Client: A glutamate on one helix of my target, a spore coat protein from Bacillota, is ringed by hydrogen bonds from an antibody loop.

The target sequence is: MQTTRANIKNIGKAEFMSLFHQYQGESLCSKKLSAYANQVQDPNLKNMISQMSSQCQDRANRLSSFLQEAGGSNLLS

The starting antibody Fv is: VH: EVQLQESGPSLVKPSQTLSLTCSVTGDSITSDFWSWIRKFPGNKLEYMGYIGSLGSTYYHPSLKSRISITRDTSKNQYYLQLNSVTTEDTATYYCASKHGRVWGAGTTVTVSS VL: DIVLTQSPATLSVTPGDSVSLSCRASQSIDEQLHWYQQKSHESPRLLIKYAKYLESGIPSRFSGSGSGTDFTLSINSVETEDFGMYFCQQIHKLLTTFGGGTKLEIK

Structure prediction before any mutation:
Amino acid sequence: MQTTRANIKNIGKAEFMSLFHQYQGESLCSKKLSAYANQVQDPNLKNMISQMSSQCQDRANRLSSFLQEAGGSNLLS
Amino acid sequence: EVQLQESGPSLVKPSQTLSLTCSVTGDSITSDFWSWIRKFPGNKLEYMGYIGSLGSTYYHPSLKSRISITRDTSKNQYYLQLNSVTTEDTATYYCASKHGRVWGAGTTVTVSS
Amino acid sequence: DIVLTQSPATLSVTPGDSVSLSCRASQSIDEQLHWYQQKSHESPRLLIKYAKYLESGIPSRFSGSGSGTDFTLSINSVETEDFGMYFCQQIHKLLTTFGGGTKLEIK
């Protein structure tokens, strides 16, 4: 997930790990809500939970992209 | 509402540099990742690369020697440069958000003598 | 590179038919696959995210399924506005790639 591209602004190790924890949380959220949606019979509630799962996945992917861009250790770590 | 619009020449001669501009409205280009994608005659799509929220770039390996994606945050624009074009670079060029929700209308570029 | 193979290349149907379009990946991409529609003279439009999630504003007659290497886009009761090109895209690797497309056309 980390990158070493010369034009990338580095962040500190603590900041990286905080965002990585958030990424993990959003990934888990997506999987849990997907499983809950599969168990729901009411179509309106099923759709709501599915959209919430999709939103968690969107945020996880955005965090993953940013973590990859910001990767490296050039900040004063 | 985020909107993207490509601009640039419709005709470029072989060996020249193709230069395109994507104008972004409704969002700051520093808040997302932005792509260039092209569609060849015959409906084949090729992901060319992106520029990230921090300005980092990623390029398709087959294009890496001749592609450049840059941006101007004060104009809220990002750019494609493709050097040493051939007729095989004839395509419709799109700018798009990396996540695929927003696309420009596309601009057709023909490479011909 | 992850190669996505779409089949069939062309699918001729009558409005009201139900259809399925296939996308197969050369290696596992988990559920990291998007589906797009592109009508004549338009830009691509995101339909399905992460193999199965319907994008906001997309009609419920569209659905997606699959994981790993084998993915399906289904259209229940094709409408006249659905004719056009359909592309899959893998977002599993930084080098994102597209399938070759399926053309859905009127019989």

Consultant: That is the target's Glu69, held by CDR-H2, while CDR-L2 lies further back along the helix, around Ser54, Asp58 and Asn61. I mark antibody residues HC for heavy chain and LC for light chain, numbered sequentially along each; unmarked residues are the target's. All structures here are predicted, and every effect on binding is computed from them rather than measured.

Client: What does HC Phe33→Tyr do in CDR-H1?

Consultant: It is expected to enhance affinity and is carried forward. Phenylalanine only rests against Ser65, Phe66 and Glu69. Tyrosine adds hydrogen bonds to Glu69 and the backbone of Ser65 and Phe66, so its hydroxyl probably suits this polar spot. HC His99 also gains contacts, though two hydrogen bonds elsewhere are lost.

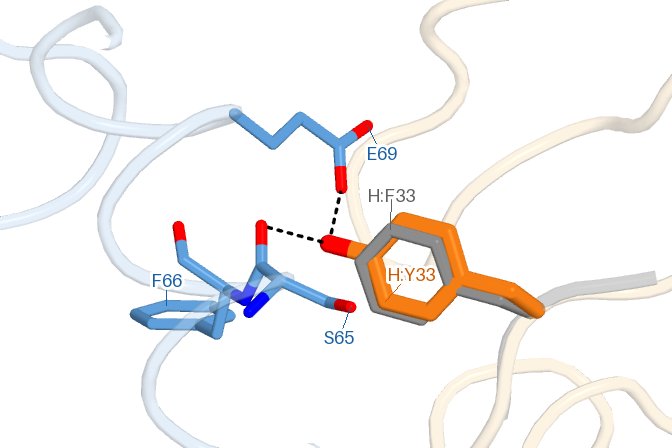
HC Phe33→Tyr beside Ser65, Phe66 and Glu69, with the old side chain gray, the new one orange and target residues blue. These views use one predicted model apiece and draw its polar contacts as dashes; the text goes by what most predictions agree on, which may be fewer bonds.

Client: And LC Tyr50→Phe, in CDR-L2?

Consultant: It ranks far worse than the best design so far. The ring still lies against Gln57, Asp58 and Asn61, but the hydrogen bonds to the latter two vanish, and HC His99 loses packing. The hydroxyl appears to anchor this region.

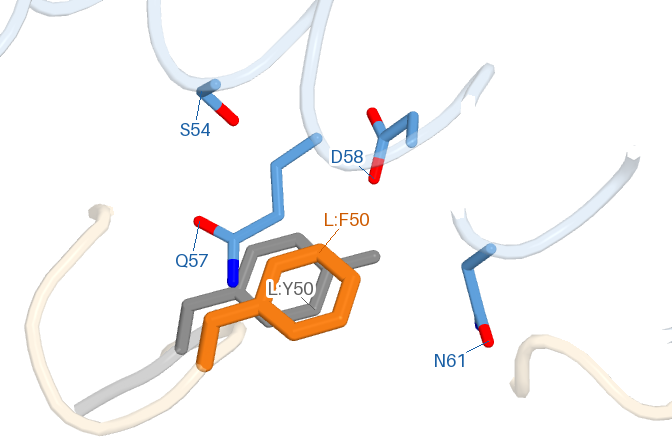
LC Tyr50→Phe with Ser54, Gln57, Asp58 and Asn61.

Client: How about HC Gly100→Gln in CDR-H3?

Consultant: Predicted binding is essentially unchanged, so glycine stays. Both residues only graze Arg62, and the added side chain finds no partner.

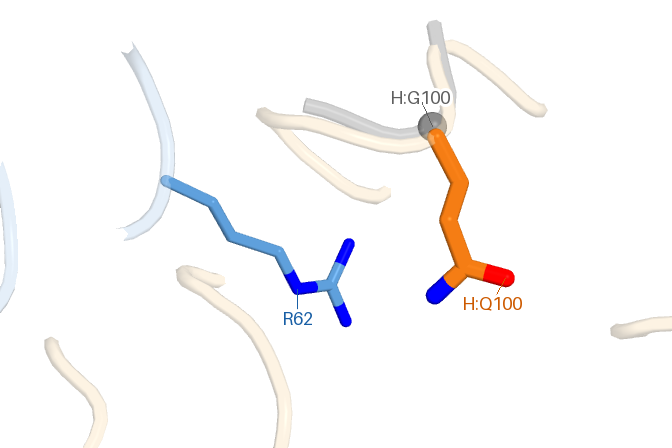
HC Gly100→Gln near Arg62.

Client: What comes of LC Tyr53→Ile in CDR-L2?

Consultant: The modelled interface improves, and this becomes the best design so far. Isoleucine gives up tyrosine's contacts with Ser53 but stays against Ser50 and Ser54. LC Tyr50 and the framework residue LC Lys49 now pack against Ser54, and the lysine trades its Asp58 salt bridge for a hydrogen bond to Gln51. A compact side chain may let its neighbors settle closer.

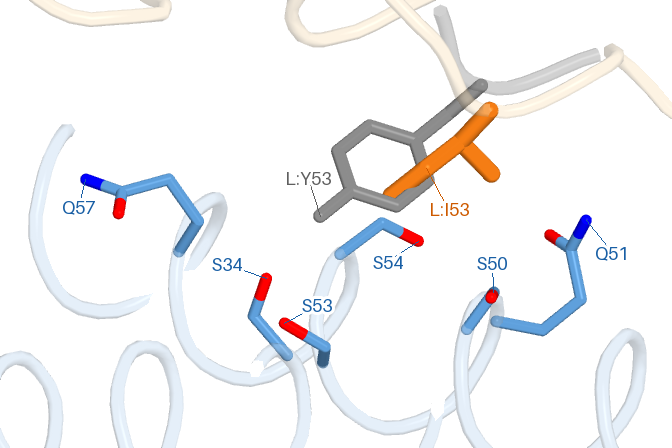
LC Tyr53→Ile among Ser34, Ser50, Gln51, Ser53, Ser54 and Gln57.

Client: And LC Ile53→Leu at the same position?

Consultant: That is computed to be unfavorable. Leucine touches only Ser50, LC Lys49 slips off Ser54, and LC Leu54 loses its backbone hydrogen bond to Gln51. The two isomers are equally large, so isoleucine's branching near the backbone likely fits better.

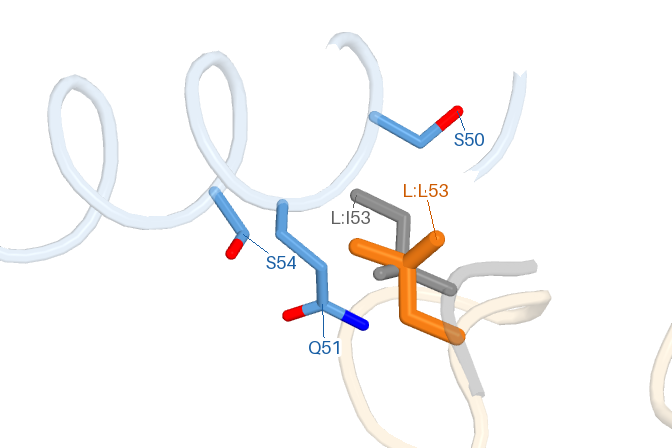
LC Ile53→Leu with Ser50, Gln51 and Ser54.

Client: Next door, what about LC Leu54→Asn?

Consultant: It ranks about the same, and leucine remains. This position reaches Gln51 through a backbone hydrogen bond, which asparagine makes equally well.

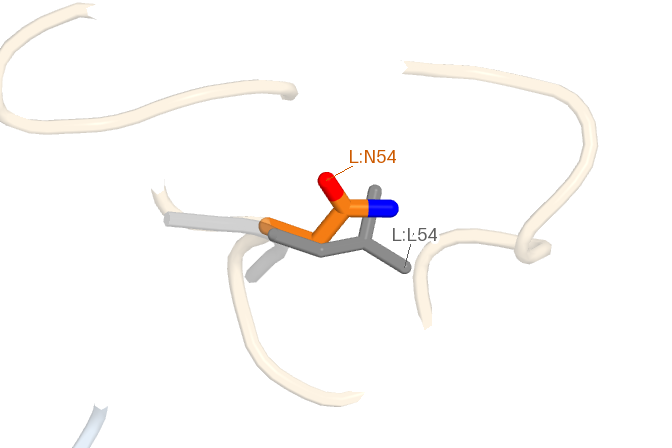
LC Leu54→Asn, with no target residue near enough to draw.

Client: How does HC His99→Gln fare in CDR-H3?

Consultant: It is predicted to diminish binding sharply. Histidine lies against Asn61, Arg62 and Ser65 and hydrogen-bonds to the serine, whereas glutamine merely brushes Asp58 and Arg62. LC Lys49 loses contacts too. A flexible amide seems a poor substitute for a flat ring.

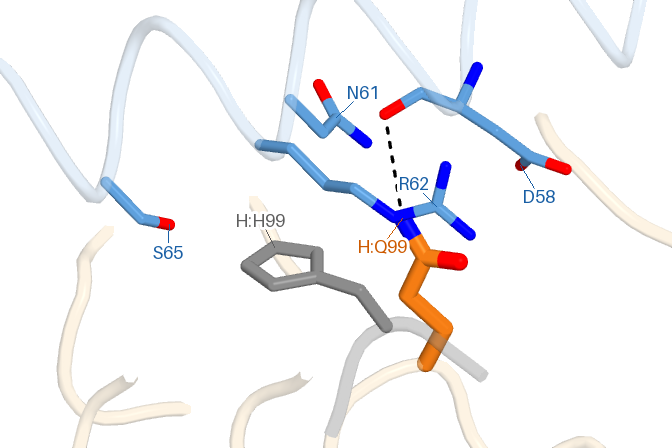
HC His99→Gln with Asp58, Asn61, Arg62 and Ser65.

Client: And HC His99→Tyr?

Consultant: Expected affinity holds level, so histidine is kept. Tyrosine reproduces both the packing and the hydrogen bond to Ser65. Taken with glutamine, this suggests the position wants a ring bearing a polar group.

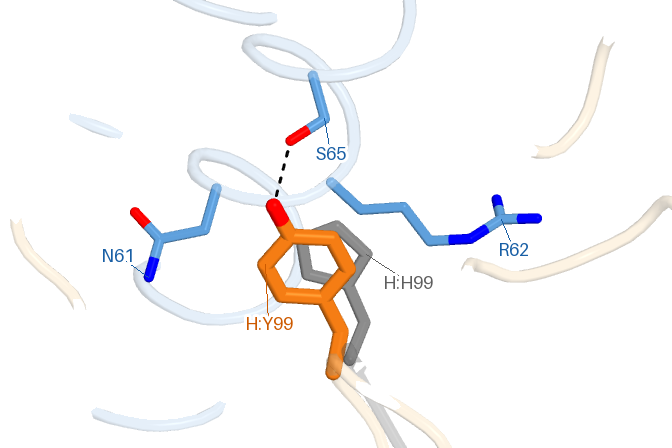
HC His99→Tyr with Asn61, Arg62 and Ser65.

Client: This round pairs LC Gln32→Leu in CDR-L1 with LC Tyr50→Arg. What happens?

Consultant: The pair ranks far worse. Beforehand, both residues hydrogen-bond to Asn61, and the tyrosine also to Asp58. Afterward, the prediction settles on no reliable binding arrangement, so I cannot describe new contacts or divide the blame.

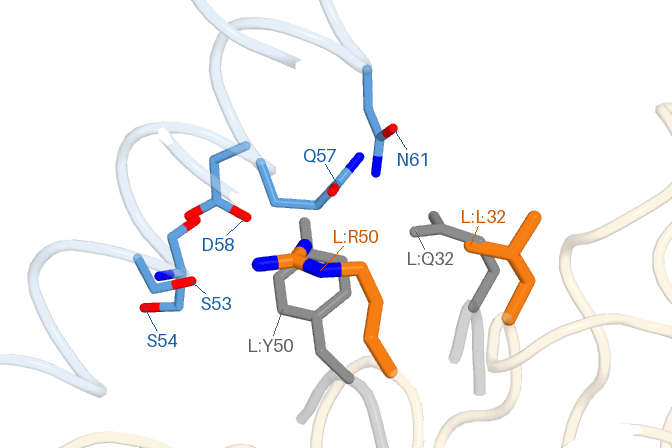
LC Gln32→Leu and LC Tyr50→Arg laid onto the earlier design's pose, with Ser53, Ser54, Gln57, Asp58 and Asn61.

Client: What about HC Asp32→Asn in CDR-H1?

Consultant: The computed effect is neutral, and aspartate stays. Its salt bridge with Arg62 dwindles to a glancing contact, while HC Leu54 picks up Asn10. Either the bridge contributes little or the new contact offsets its loss.

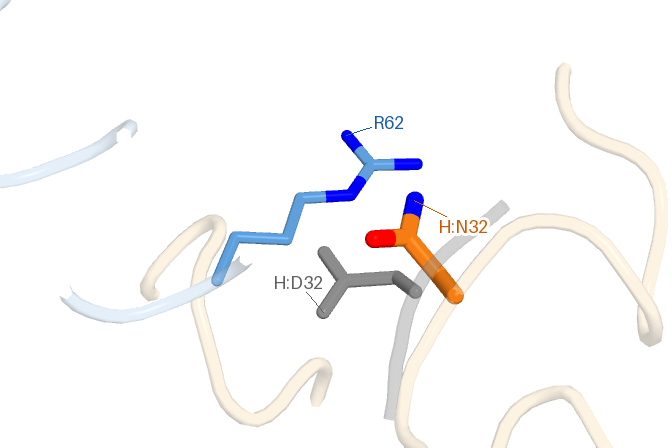
HC Asp32→Asn beside Arg62.

Client: And HC Ser53→Phe in CDR-H2 together with LC Glu31→Ile in CDR-L1?

Consultant: Together they are predicted to boost binding, and both join the best design so far. Phenylalanine keeps serine's backbone hydrogen bond to Glu69 and adds packing against Phe66. Isoleucine rests on Gln57, where glutamate has no lasting contact. Each plausibly buries more nonpolar surface, but neither appears alone, so neither can take the credit.

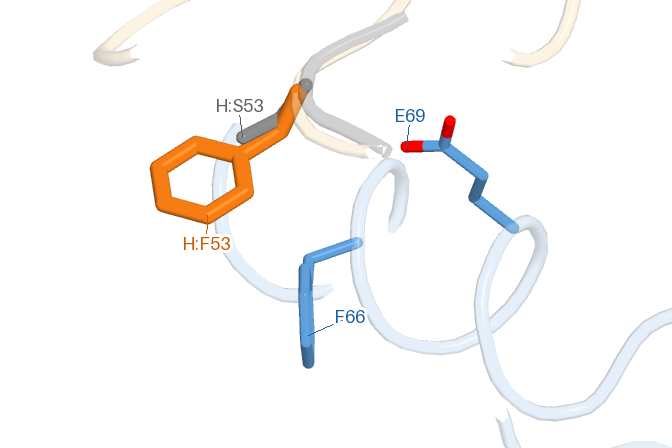
HC Ser53→Phe with Phe66 and Glu69.

Client: What does LC Leu54→Arg do?

Consultant: The ranking hardly moves, and leucine is retained. The backbone hydrogen bond to Gln51 persists, as with asparagine, so the side chain seems to matter little.

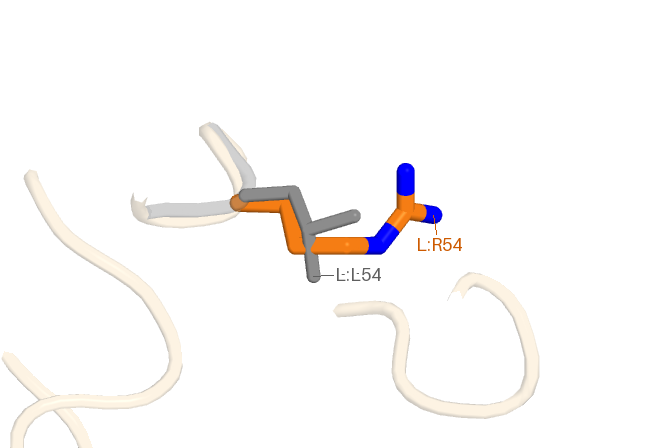
LC Leu54→Arg, with no target residue within drawing range.

Client: How about LC Tyr50→Leu?

Consultant: The modelled interface deteriorates badly. Leucine touches Gln57 and Asp58 but loses Ser54 and cannot form tyrosine's side-chain hydrogen bonds. HC His99 loses packing and HC Asp32 its salt bridge, so the damage appears to spread across chains.

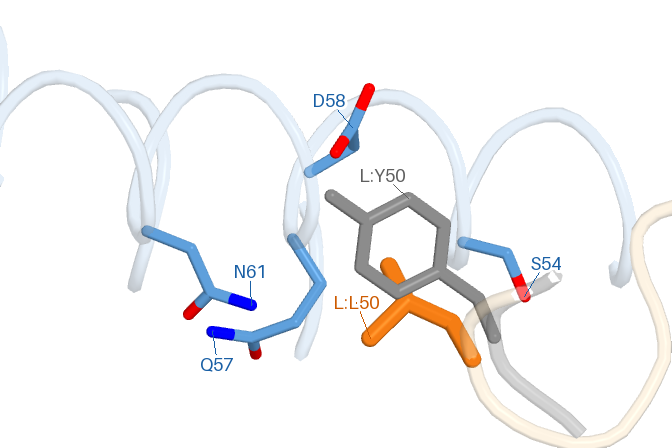
LC Tyr50→Leu with Ser54, Gln57, Asp58 and Asn61, the old binder laid onto the new pose.

Client: And HC Ser56→Arg in CDR-H2, combined with LC Tyr50→Ser?

Consultant: That combination is expected to reduce affinity greatly. Arginine still contacts Glu69, but places a positive charge near Lys9, which the original serine hydrogen-bonds. LC Ser50 touches only Gln57, and the antibody shifts on the target. Repulsion may contribute, though the other LC Tyr50 mutations suggest that losing the tyrosine could suffice.

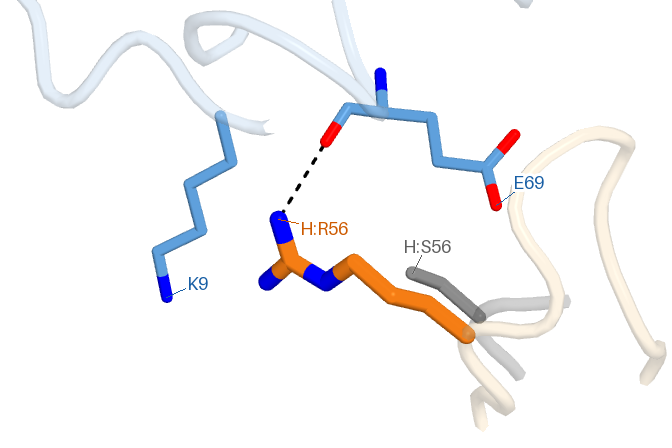
HC Ser56→Arg with Lys9 and Glu69.

Client: What about LC Tyr50→Ile?

Consultant: It ranks far below the best design so far. Isoleucine preserves packing against Ser54, Gln57 and Asp58 and adds a backbone hydrogen bond to Ser54. Yet the bonds to Asp58 and Asn61 disappear, and HC His99 again loses packing. Covering the surface is apparently not enough.

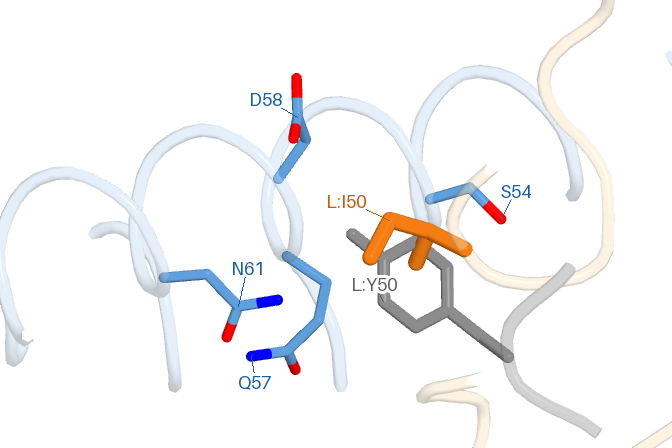
LC Tyr50→Ile with Ser54, Gln57, Asp58 and Asn61.

Client: What happens with HC Tyr33→Phe plus LC Ile53→Tyr?

Consultant: Restoring these two starting residues is computed to be unfavorable. Phenylalanine loses the hydroxyl's hydrogen bonds and touches only Ser65. Tyrosine regains Ser53, but LC Lys49 and LC Leu54 let go of Gln51. This agrees with the earlier single mutations, though their shares here cannot be separated.

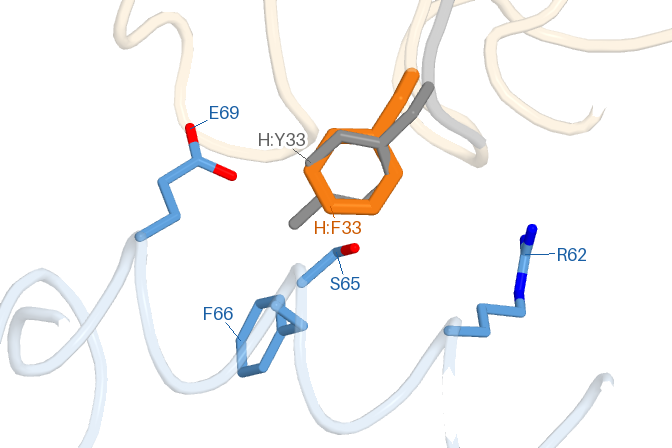
HC Tyr33→Phe with Arg62, Ser65, Phe66 and Glu69.

Client: And HC Leu54→Lys in CDR-H2?

Consultant: It is predicted to diminish binding. Leucine nestles against Phe66, Glu69 and Ala70, while lysine makes no lasting contact, despite the nearby glutamate. The antibody shifts, and HC residues 53 to 55 lose their backbone hydrogen bonds to Glu69. Nonpolar packing here probably holds the loop in place.

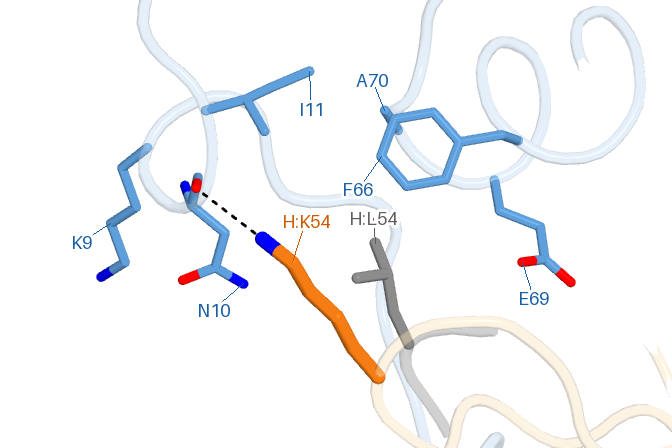
HC Leu54→Lys with Lys9, Asn10, Ile11, Phe66, Glu69 and Ala70.

Client: Which design comes out best overall?

Consultant: The one carrying HC Phe33→Tyr, HC Ser53→Phe, LC Glu31→Ile and LC Tyr53→Ile. It ranks far better than the start, and its interface is predicted with confidence.

Its sequence is: VH: EVQLQESGPSLVKPSQTLSLTCSVTGDSITSDYWSWIRKFPGNKLEYMGYIGFLGSTYYHPSLKSRISITRDTSKNQYYLQLNSVTTEDTATYYCASKHGRVWGAGTTVTVSS VL: DIVLTQSPATLSVTPGDSVSLSCRASQSIDIQLHWYQQKSHESPRLLIKYAKILESGIPSRFSGSGSGTDFTLSINSVETEDFGMYFCQQIHKLLTTFGGGTKLEIK

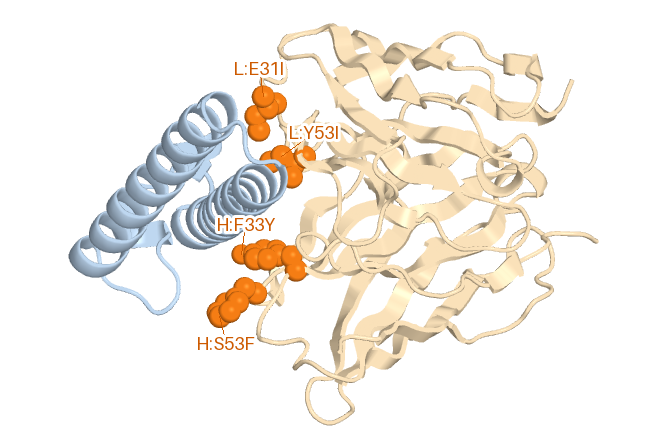
The final complex, with the target pale blue, the binder pale orange and side chains that differ from the start as orange spheres.

Client: So what does this target want from a binder?

Consultant: The predictions favor polar rings along the helix: LC Tyr50 bonding to Asp58 and Asn61, HC Tyr33 bonding to Glu69 and the target backbone, and histidine or tyrosine at HC 99 against Asn61, Arg62 and Ser65.

Around these, they favor nonpolar packing, with LC Ile53 on Ser50 and Ser54, and HC Leu54 on Phe66 and Ala70, where it seems to steady the loop around Glu69. HC Phe53 and LC Ile31 are supported only as a pair. LC 54, HC 32 and HC 100 tolerate the substitutions tried.

Above all, the predictions argue against replacing LC Tyr50, even with phenylalanine. They also disfavor glutamine at HC 99, lysine at HC 54, phenylalanine at HC 33, and leucine or tyrosine at LC 53.